# Editing an antibody against an HPr family protein

A methionine, first in its chain, lies in a loop beside a patch of strands on the target, an HPr family phosphocarrier protein from Bacillaceae. The binder is an antibody Fv. Every structure and binding call here comes from prediction, not measurement.

Target: MKVIQSKSFTYKEPINLEKVYQLFNKVKSYQSNLFLCKNGLFTKGKTLVSLVSFFLTLRKGDSFVLILEGIDADQAVEVLADF

Starting design: VH: EVQLQESGPSLVKPSQTLSLTCSVTGDSFTSGAWSWIRKFPGNKLEYMGYIKNGDKTEYHPSLKSRISITRDTSKNQHYLQLSSVTTEDTATYYCANANLYYWGEGTLVTVSA VL: DIVLTQSPATLSVTPGDSVSLSCRASQSVIVVLHWYQQKSHESPRLLIKYAQLLLSGIPSRFSGSGSGTDFTLSINSVETEDFGMYFCQQVRYSVVTFGGGTKLEIK

Predicted starting complex, target first:
Amino acid sequence: MKVIQSKSFTYKEPINLEKVYQLFNKVKSYQSNLFLCKNGLFTKGKTLVSLVSFFLTLRKGDSFVLILEGIDADQAVEVLADF
Amino acid sequence: EVQLQESGPSLVKPSQTLSLTCSVTGDSFTSGAWSWIRKFPGNKLEYMGYIKNGDKTEYHPSLKSRISITRDTSKNQHYLQLSSVTTEDTATYYCANANLYYWGEGTLVTVSA
Amino acid sequence: DIVLTQSPATLSVTPGDSVSLSCRASQSVIVVLHWYQQKSHESPRLLIKYAQLLLSGIPSRFSGSGSGTDFTLSINSVETEDFGMYFCQQVRYSVVTFGGGTKLEIK
Repeated sequence: MKVIQSKSFTYKEPINLEKVYQLFNKVKSYQSNLFLCKNGLFTKGKTLVSLVSFFLTLRKGDSFVLILEGIDADQAVEVLADF
Repeated sequence: EVQLQESGPSLVKPSQTLSLTCSVTGDSFTSGAWSWIRKFPGNKLEYMGYIKNGDKTEYHPSLKSRISITRDTSKNQHYLQLSSVTTEDTATYYCANANLYYWGEGTLVTVSA
Repeated sequence: DIVLTQSPATLSVTPGDSVSLSCRASQSVIVVLHWYQQKSHESPRLLIKYAQLLLSGIPSRFSGSGSGTDFTLSINSVETEDFGMYFCQQVRYSVVTFGGGTKLEIK
């Protein structure tokens, strides 16, 4: 469904904060909401602090999912292509 | 709070077009995405499709040749048309927003000779 | 299309029992699976989205778990208002599908 989009990732190396900041700012330009999920942890990506906190919990080899929900989710998901 | 209400005939003859109206109150209709779902006898649910801004639609592939979802933003209404109905289209029809957080009350439509 | 198989089809319990409802997907939906409750003569109600996110206003006795293909809705200490139909739904793929439902009924 184009109003809900998701992408799965494997955490291979520590993500630099510049990438987290860019993700936050790019997604912020859309009407869609960002959710972040890993085994047992579910975070609403409303603030930069919440995104940084989520990524700081990851260890090498962890799988995680980014979810975009909203009327423009099919457009917003393109920001995840370079992530 | 969003409220949705279905309206239309409860009985439709085979080969005719089923037409339903959904009236939406309590939110911005123009910026929303609006859907139709049906529940068959035996409790099977089917997501029929939705319409969003710019009159963009996405339909269930099995219905794509027979379904049309349209809207009138001046009336805060969206519409379902399902052509060439058979008795297998007998179901309770619900309107909802596209992510199914808000639902109408549902309306039973019987297709019978 | 993704087939969602719910089991059991019917679950008969006494109020106060704790129960688990299963939803199994024919291929991975990651966590993009939602749970709905539908009581007699009512519209469906969204309980849980993304496998585990409990919606506001839903009692905390409801919880969800799972990822990939196997998902569970749990109700801790069933109350009389909980009887009805429960449906899972996947939204990972473009064709949205529902499970066949589990009927939770009084024993």

H: and L: mark the binder's heavy and light chains, each numbered sequentially; unprefixed residues belong to the target. Each trial edits the incumbent, the best design so far.

## Trial 1

Problem: Say whether H:p.Ser31Ala + L:p.Lys49Arg + L:p.Leu53Ile raises predicted binding.

Solution: It doesn't; it lowers it sharply. In the incumbent, H:Ser31 grazes Ile71, framework residue L:Lys49 forms a salt bridge with Glu69, and L:Leu53 rests on Phe42. The edits look conservative, yet the variant cannot be placed reliably, and none can be blamed individually.

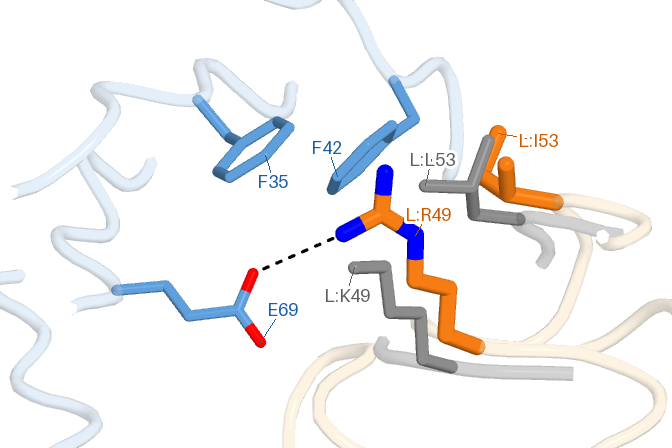
L:p.Leu53Ile and L:p.Lys49Arg with Phe35, Phe42 and Glu69; old side chains are gray, new ones orange and target residues blue. Each close-up shows one of several predicted models, with close polar atoms joined by dashes; the discussion ignores those that don't recur across predictions.

## Trial 2

Problem: What's the predicted binding outcome of H:p.Ser31Tyr + H:p.Asn53Tyr + L:p.Val31Arg?

Solution: A large reduction. H:Ser31 and H:Asn53 originally border Ile71, while L:Val31 meets Cys37. Every replacement is bulkier, so crowding is plausible, but no dependable complex emerges to confirm it.

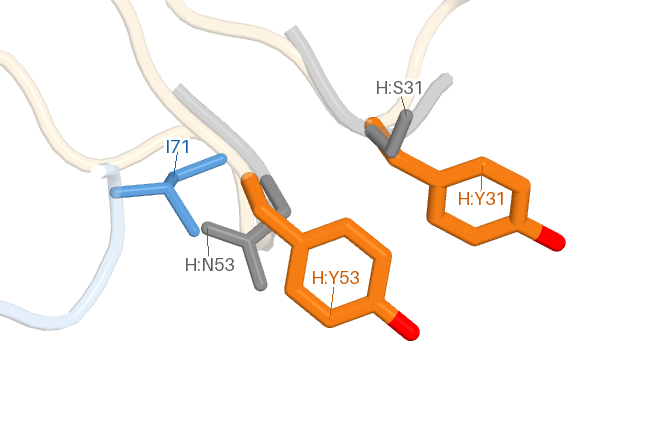
H:p.Ser31Tyr and H:p.Asn53Tyr near Ile71, overlaid on the incumbent's pose.

## Trial 3

Problem: Is predicted binding preserved in the L:p.Tyr50Gln variant?

Solution: No, it's greatly reduced. L:Tyr50, in CDR-L2, lies against Ile4, Phe35, Phe42, Ile67 and Glu69. With glutamine the binding mode becomes uncertain, probably because a flexible amide cannot replace a broad ring on this largely hydrophobic patch.

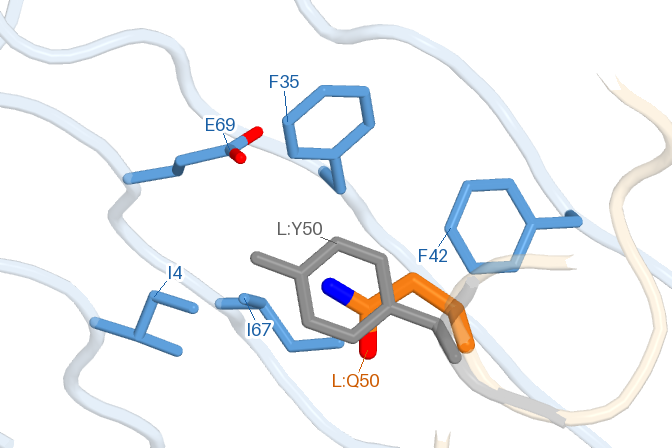
L:p.Tyr50Gln with Ile4, Phe35, Phe42, Ile67 and Glu69, overlaid on the incumbent's pose.

## Trial 4

Problem: Would you expect L:p.Gln52Glu to help this binder engage the target?

Solution: No, it should severely hinder engagement. L:Gln52 leans on Phe42, whereas the variant has no trustworthy placement. Glutamate has nearly the same shape, so negative charge beside the aromatic ring is the likely problem.

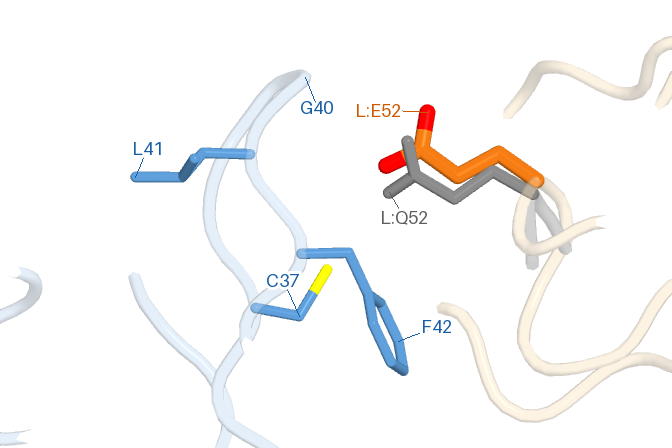
L:p.Gln52Glu with Cys37, Gly40, Leu41 and Phe42, overlaid on the incumbent's pose.

## Trial 5

Problem: Would you expect L:p.Tyr50Lys + L:p.Leu53Phe + L:p.Val96Phe to destabilise the binder–target complex?

Solution: Yes, strong destabilisation is predicted, with no reliable pose. Lysine replaces the ring on the hydrophobic patch, while larger side chains replace L:Leu53 against Phe42 and L:Val96 against Met1. Trial 3 makes the lost tyrosine a suspect.

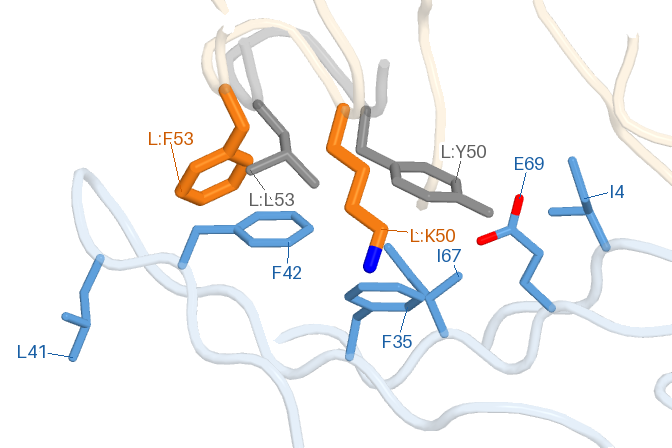
L:p.Tyr50Lys and L:p.Leu53Phe with Ile4, Phe35, Phe42, Ile67 and Glu69, overlaid on the incumbent's pose.

## Trial 6

Problem: Say whether L:p.Tyr50Asn raises predicted binding.

Solution: It doesn't; it lowers it steeply and leaves the pose unresolved. Asparagine is polar and shorter even than glutamine, so it presumably cannot cover the surface tyrosine spans between Ile4 and Phe42.

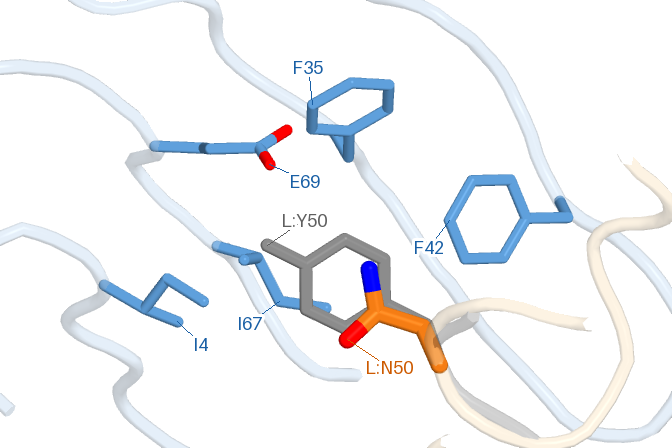
L:p.Tyr50Asn with Ile4, Phe35, Phe42, Ile67 and Glu69, overlaid on the incumbent's pose.

## Trial 7

Problem: What's the predicted binding outcome of H:p.Asn53His + L:p.Val32Asp + L:p.Val96Arg?

Solution: A large reduction. In the incumbent, H:Asn53 meets Ile71, L:Val32 brushes Ile4 and Ser6, and L:Val96 contacts Met1. Putting charges beside nonpolar residues may be costly, but without a credible complex the cause stays open.

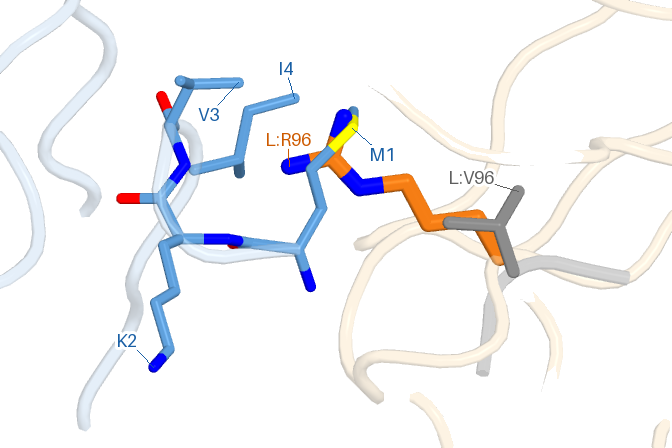
L:p.Val96Arg with Met1, Lys2, Val3 and Ile4, overlaid on the incumbent's pose.

## Trial 8

Problem: Is predicted binding preserved in the H:p.Tyr50Gln variant?

Solution: No, it's reduced. This tyrosine, in CDR-H2, presses against Met1 and Lys2 and hydrogen-bonds to the Lys2 backbone. Glutamine only skims Met1, Lys2 and Val3. The ring apparently supplies both a packing surface and the reach for that bond.

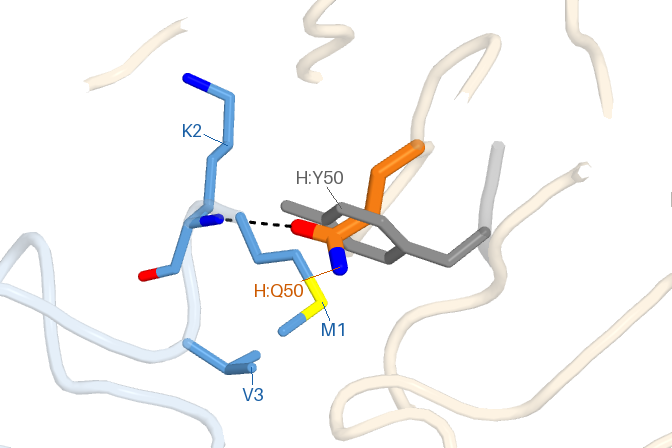
H:p.Tyr50Gln with Met1, Lys2 and Val3.

## Trial 9

Problem: Would you expect H:p.Gly32Gln + H:p.Ala98Gly + L:p.Arg92Gln to help this binder engage the target?

Solution: No, it should badly hinder engagement. The original contacts are faint: H:Gly32 with Ile71, H:Ala98 with Met1 and Val3, and L:Arg92 with Ser6. They hardly explain why the variant has no convincing pose, though exchanging glycines may alter loop shape.

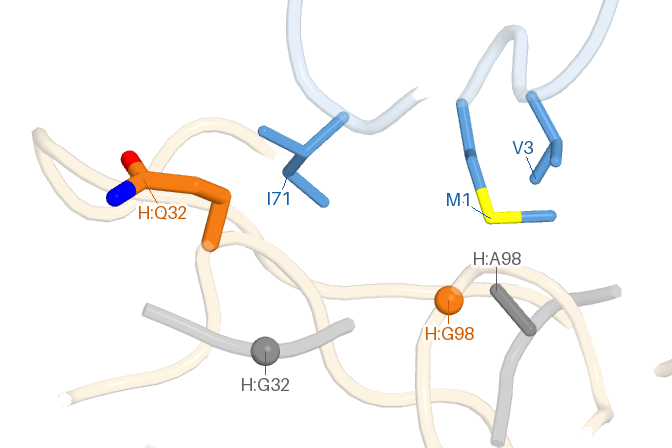
H:p.Gly32Gln and H:p.Ala98Gly with Met1, Val3 and Ile71.

## Trial 10

Problem: Would you expect L:p.Tyr50Lys to destabilise the binder–target complex?

Solution: Yes, the complex is likely much less stable, and its arrangement is uncertain. Lysine could in principle pair with Glu69, but seemingly cannot replace the ring's hydrophobic packing. This edit alone suffices for a loss like that in trial 5.

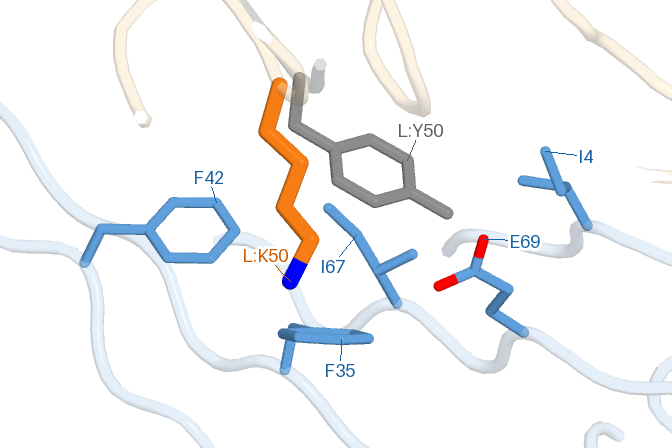
L:p.Tyr50Lys with Ile4, Phe35, Phe42, Ile67 and Glu69, overlaid on the incumbent's pose.

## Trial 11

Problem: Say whether H:p.Lys52Met + L:p.Lys49His + L:p.Leu53Val raises predicted binding.

Solution: It doesn't; it lowers it greatly, leaving no dependable placement. H:Lys52 originally contacts Ile71, hydrogen-bonds to its backbone and pairs with Asp74. Methionine cannot supply those polar links, histidine is a poorer partner for Glu69, and valine has less reach toward Phe42. Any of these could contribute.

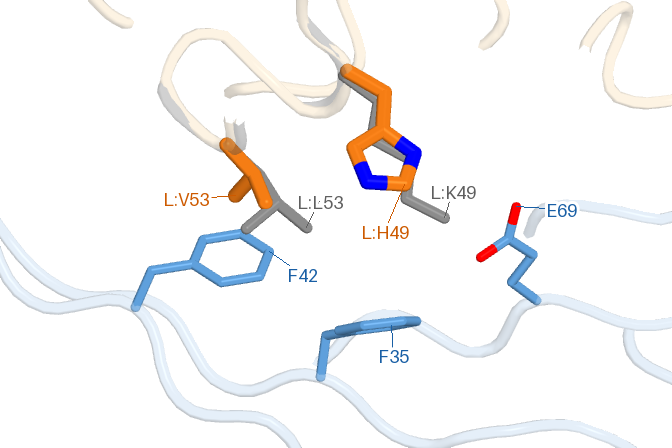
L:p.Leu53Val and L:p.Lys49His with Phe35, Phe42 and Glu69, overlaid on the incumbent's pose.

## Trial 12

Problem: What's the predicted binding outcome of H:p.Gly54Asp?

Solution: An improvement, and the variant becomes the incumbent. Neither glycine nor aspartate touches the target consistently, so contacts here don't explain the gain. Aspartate may steady CDR-H2, which carries H:Tyr50, H:Lys52 and H:Asn53.

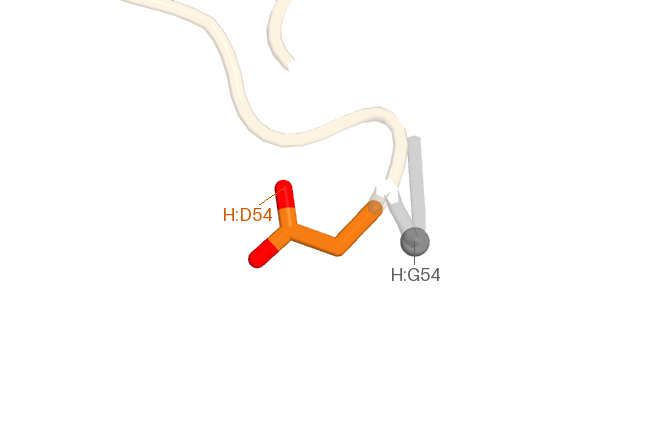
H:p.Gly54Asp, with no target residue close enough to draw.

## Trial 13

Problem: Is predicted binding preserved in the H:p.Gly32Gln + H:p.Ala98Gly + L:p.Leu53Met variant?

Solution: No, it's greatly reduced. L:Met53 keeps leucine's contacts with Phe35, Phe42 and Lys44, and H:Gln32 still grazes Ile71. However, H:Gly98 no longer brushes Met1, L:Val96 loses its packing there, and H:Glu58 loses a hydrogen bond to the Lys2 backbone. The grip on the target's N-terminus appears to loosen, though no edit is isolated.

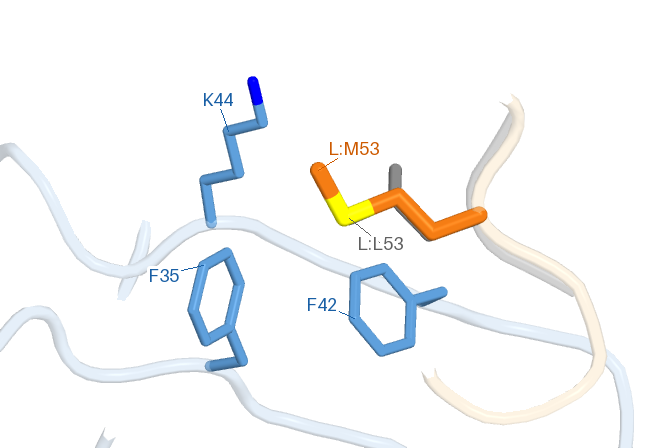
L:p.Leu53Met with Phe35, Phe42 and Lys44.

## Trial 14

Problem: Would you expect H:p.Ala98Gly + L:p.Val91Ala + L:p.Val96Leu to help this binder engage the target?

Solution: No, it should strongly hinder engagement. All three positions lose touch with Met1, and L:Ala91 only skims Lys2 and Ile4. Hydrogen bonds from H:Glu58 to the Lys2 backbone and from L:Tyr50 to Glu69 disappear. New ones, from H:Tyr50 to the Met1 backbone and from the L:Arg92 backbone to Lys2, apparently cannot compensate.

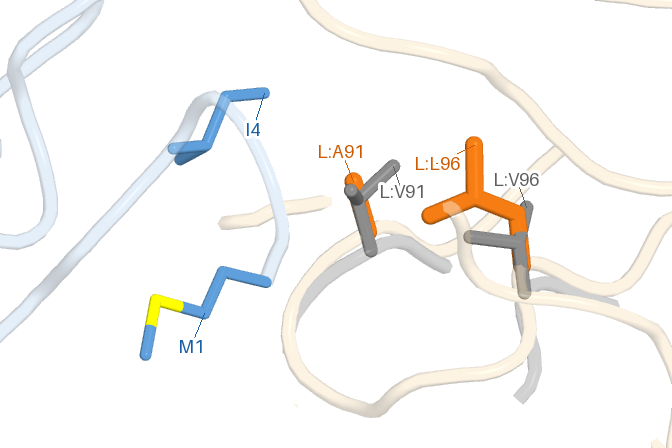
L:p.Val91Ala and L:p.Val96Leu with Met1 and Ile4.

## Trial 15

Problem: Would you expect L:p.Val91Gly to destabilise the binder–target complex?

Solution: Yes, the complex is likely destabilised. In CDR-L3, valine nestles against Met1 and Ile4, which glycine merely grazes, and the H:Glu58 bond to Lys2 is lost again. Removing the whole side chain may leave the loop too flexible to support this region.

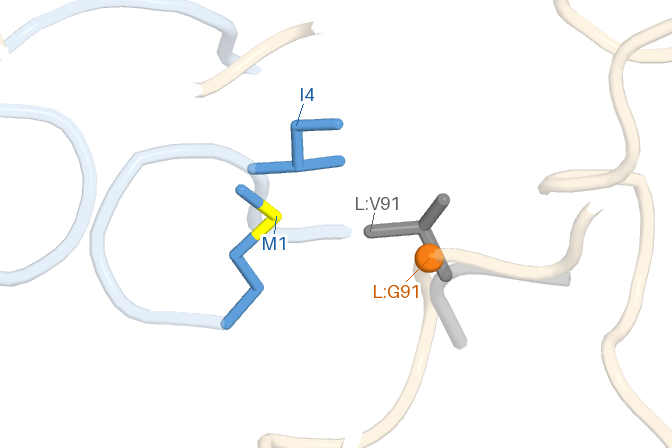
L:p.Val91Gly with Met1 and Ile4.

## Trial 16

Problem: Say whether L:p.Ile30Leu + L:p.Gln52Ala + L:p.Val91Ala raises predicted binding.

Solution: It does, and all three edits join H:p.Gly54Asp in the incumbent. L:Leu30 keeps isoleucine's contact with Val65 and also reaches Ser8. L:Ala52 gives up Phe42, L:Ala91 only brushes Met1 and Ile4, and the H:Lys52 salt bridge with Asp74 goes.

Leucine's wider reach may help, but the credit is shared. Alanine's acceptability at L:52 suggests that charge, more than lost packing, hurt in trial 4. Unlike the L:Gly91 variant, this design keeps the H:Glu58 bond.

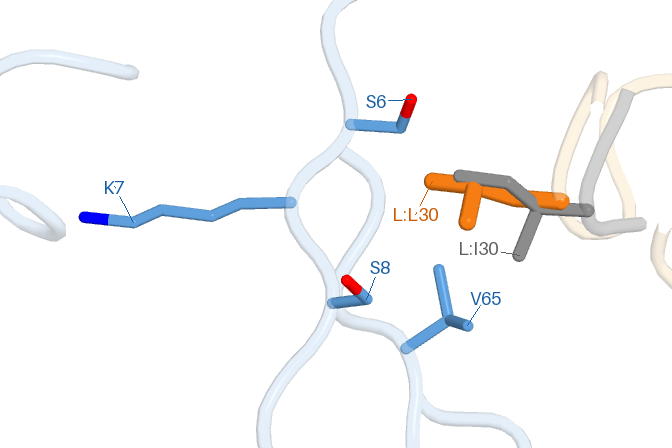
L:p.Ile30Leu with Ser6, Lys7, Ser8 and Val65.

## Trial 17

Problem: What's the predicted binding outcome of H:p.Ala98Gly + L:p.Val32Ile + L:p.Arg92Glu?

Solution: A reduction. Where the old side chains make only glancing contact, L:Ile32 settles against Ser6 and Ile67, and L:Glu92 hydrogen-bonds to Ser6. H:Gly98 still skims Met1 and Val3. H:Tyr47 gains packing with Met1, and H:Lys52 regains Ile71 packing and the Asp74 salt bridge.

However, H:Lys52 leaves Lys2, and H:Tyr50 loses its bond to the Lys2 backbone. Those losses may outweigh the gains.

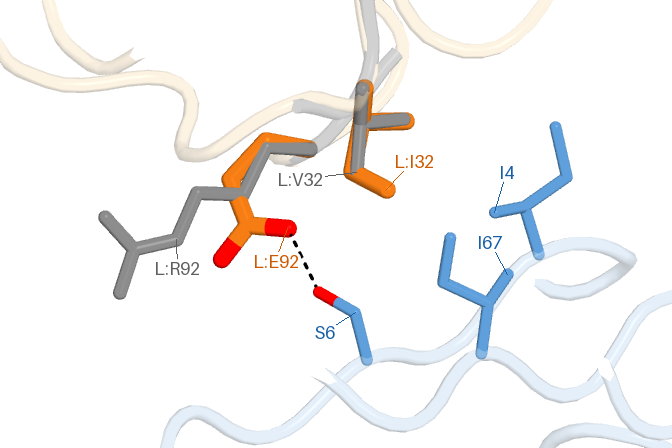
L:p.Val32Ile and L:p.Arg92Glu with Ile4, Ser6 and Ile67.

## What the target wants

The best design comes from trial 16 and carries H:p.Gly54Asp + L:p.Ile30Leu + L:p.Gln52Ala + L:p.Val91Ala. It is predicted to bind better than the start, with a confidently modelled interface.

Final design: VH: EVQLQESGPSLVKPSQTLSLTCSVTGDSFTSGAWSWIRKFPGNKLEYMGYIKNDDKTEYHPSLKSRISITRDTSKNQHYLQLSSVTTEDTATYYCANANLYYWGEGTLVTVSA VL: DIVLTQSPATLSVTPGDSVSLSCRASQSVLVVLHWYQQKSHESPRLLIKYAALLLSGIPSRFSGSGSGTDFTLSINSVETEDFGMYFCQQARYSVVTFGGGTKLEIK

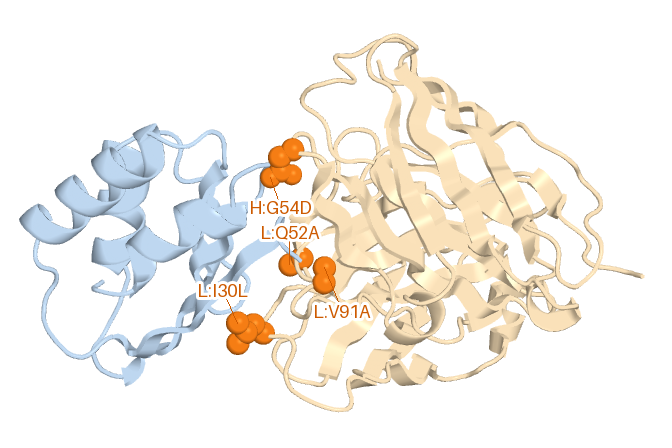
The final complex, with the target pale blue, the binder pale orange and side chains that differ from the start as orange spheres.

On the strands, the predictions favor tyrosine at L:50, covering Ile4, Phe35, Phe42 and Ile67 and hydrogen-bonding to Glu69. Around it, the best design has L:Lys49 paired with Glu69, L:Leu53 against both phenylalanines, and aliphatic L:Leu30 and L:Val31 against Ser8, Cys37 and Val65.

At the N-terminus, they favor H:Tyr50 and L:Val96 against Met1, with H:Tyr50 and H:Glu58 bonding to the Lys2 backbone. H:Lys52 and H:Asn53 hold Ile71, and aspartate is preferred to glycine at H:54. The Asp74 salt bridge appears dispensable.

The predictions argue against glutamine, asparagine or lysine at L:50, glutamine at H:50, glutamate at L:52 and glycine at L:91. Glycine at H:98 is also suspect, appearing only in losing combinations, though never alone. Extra contacts elsewhere seem a poor trade for loosening the hold on Met1 and Lys2.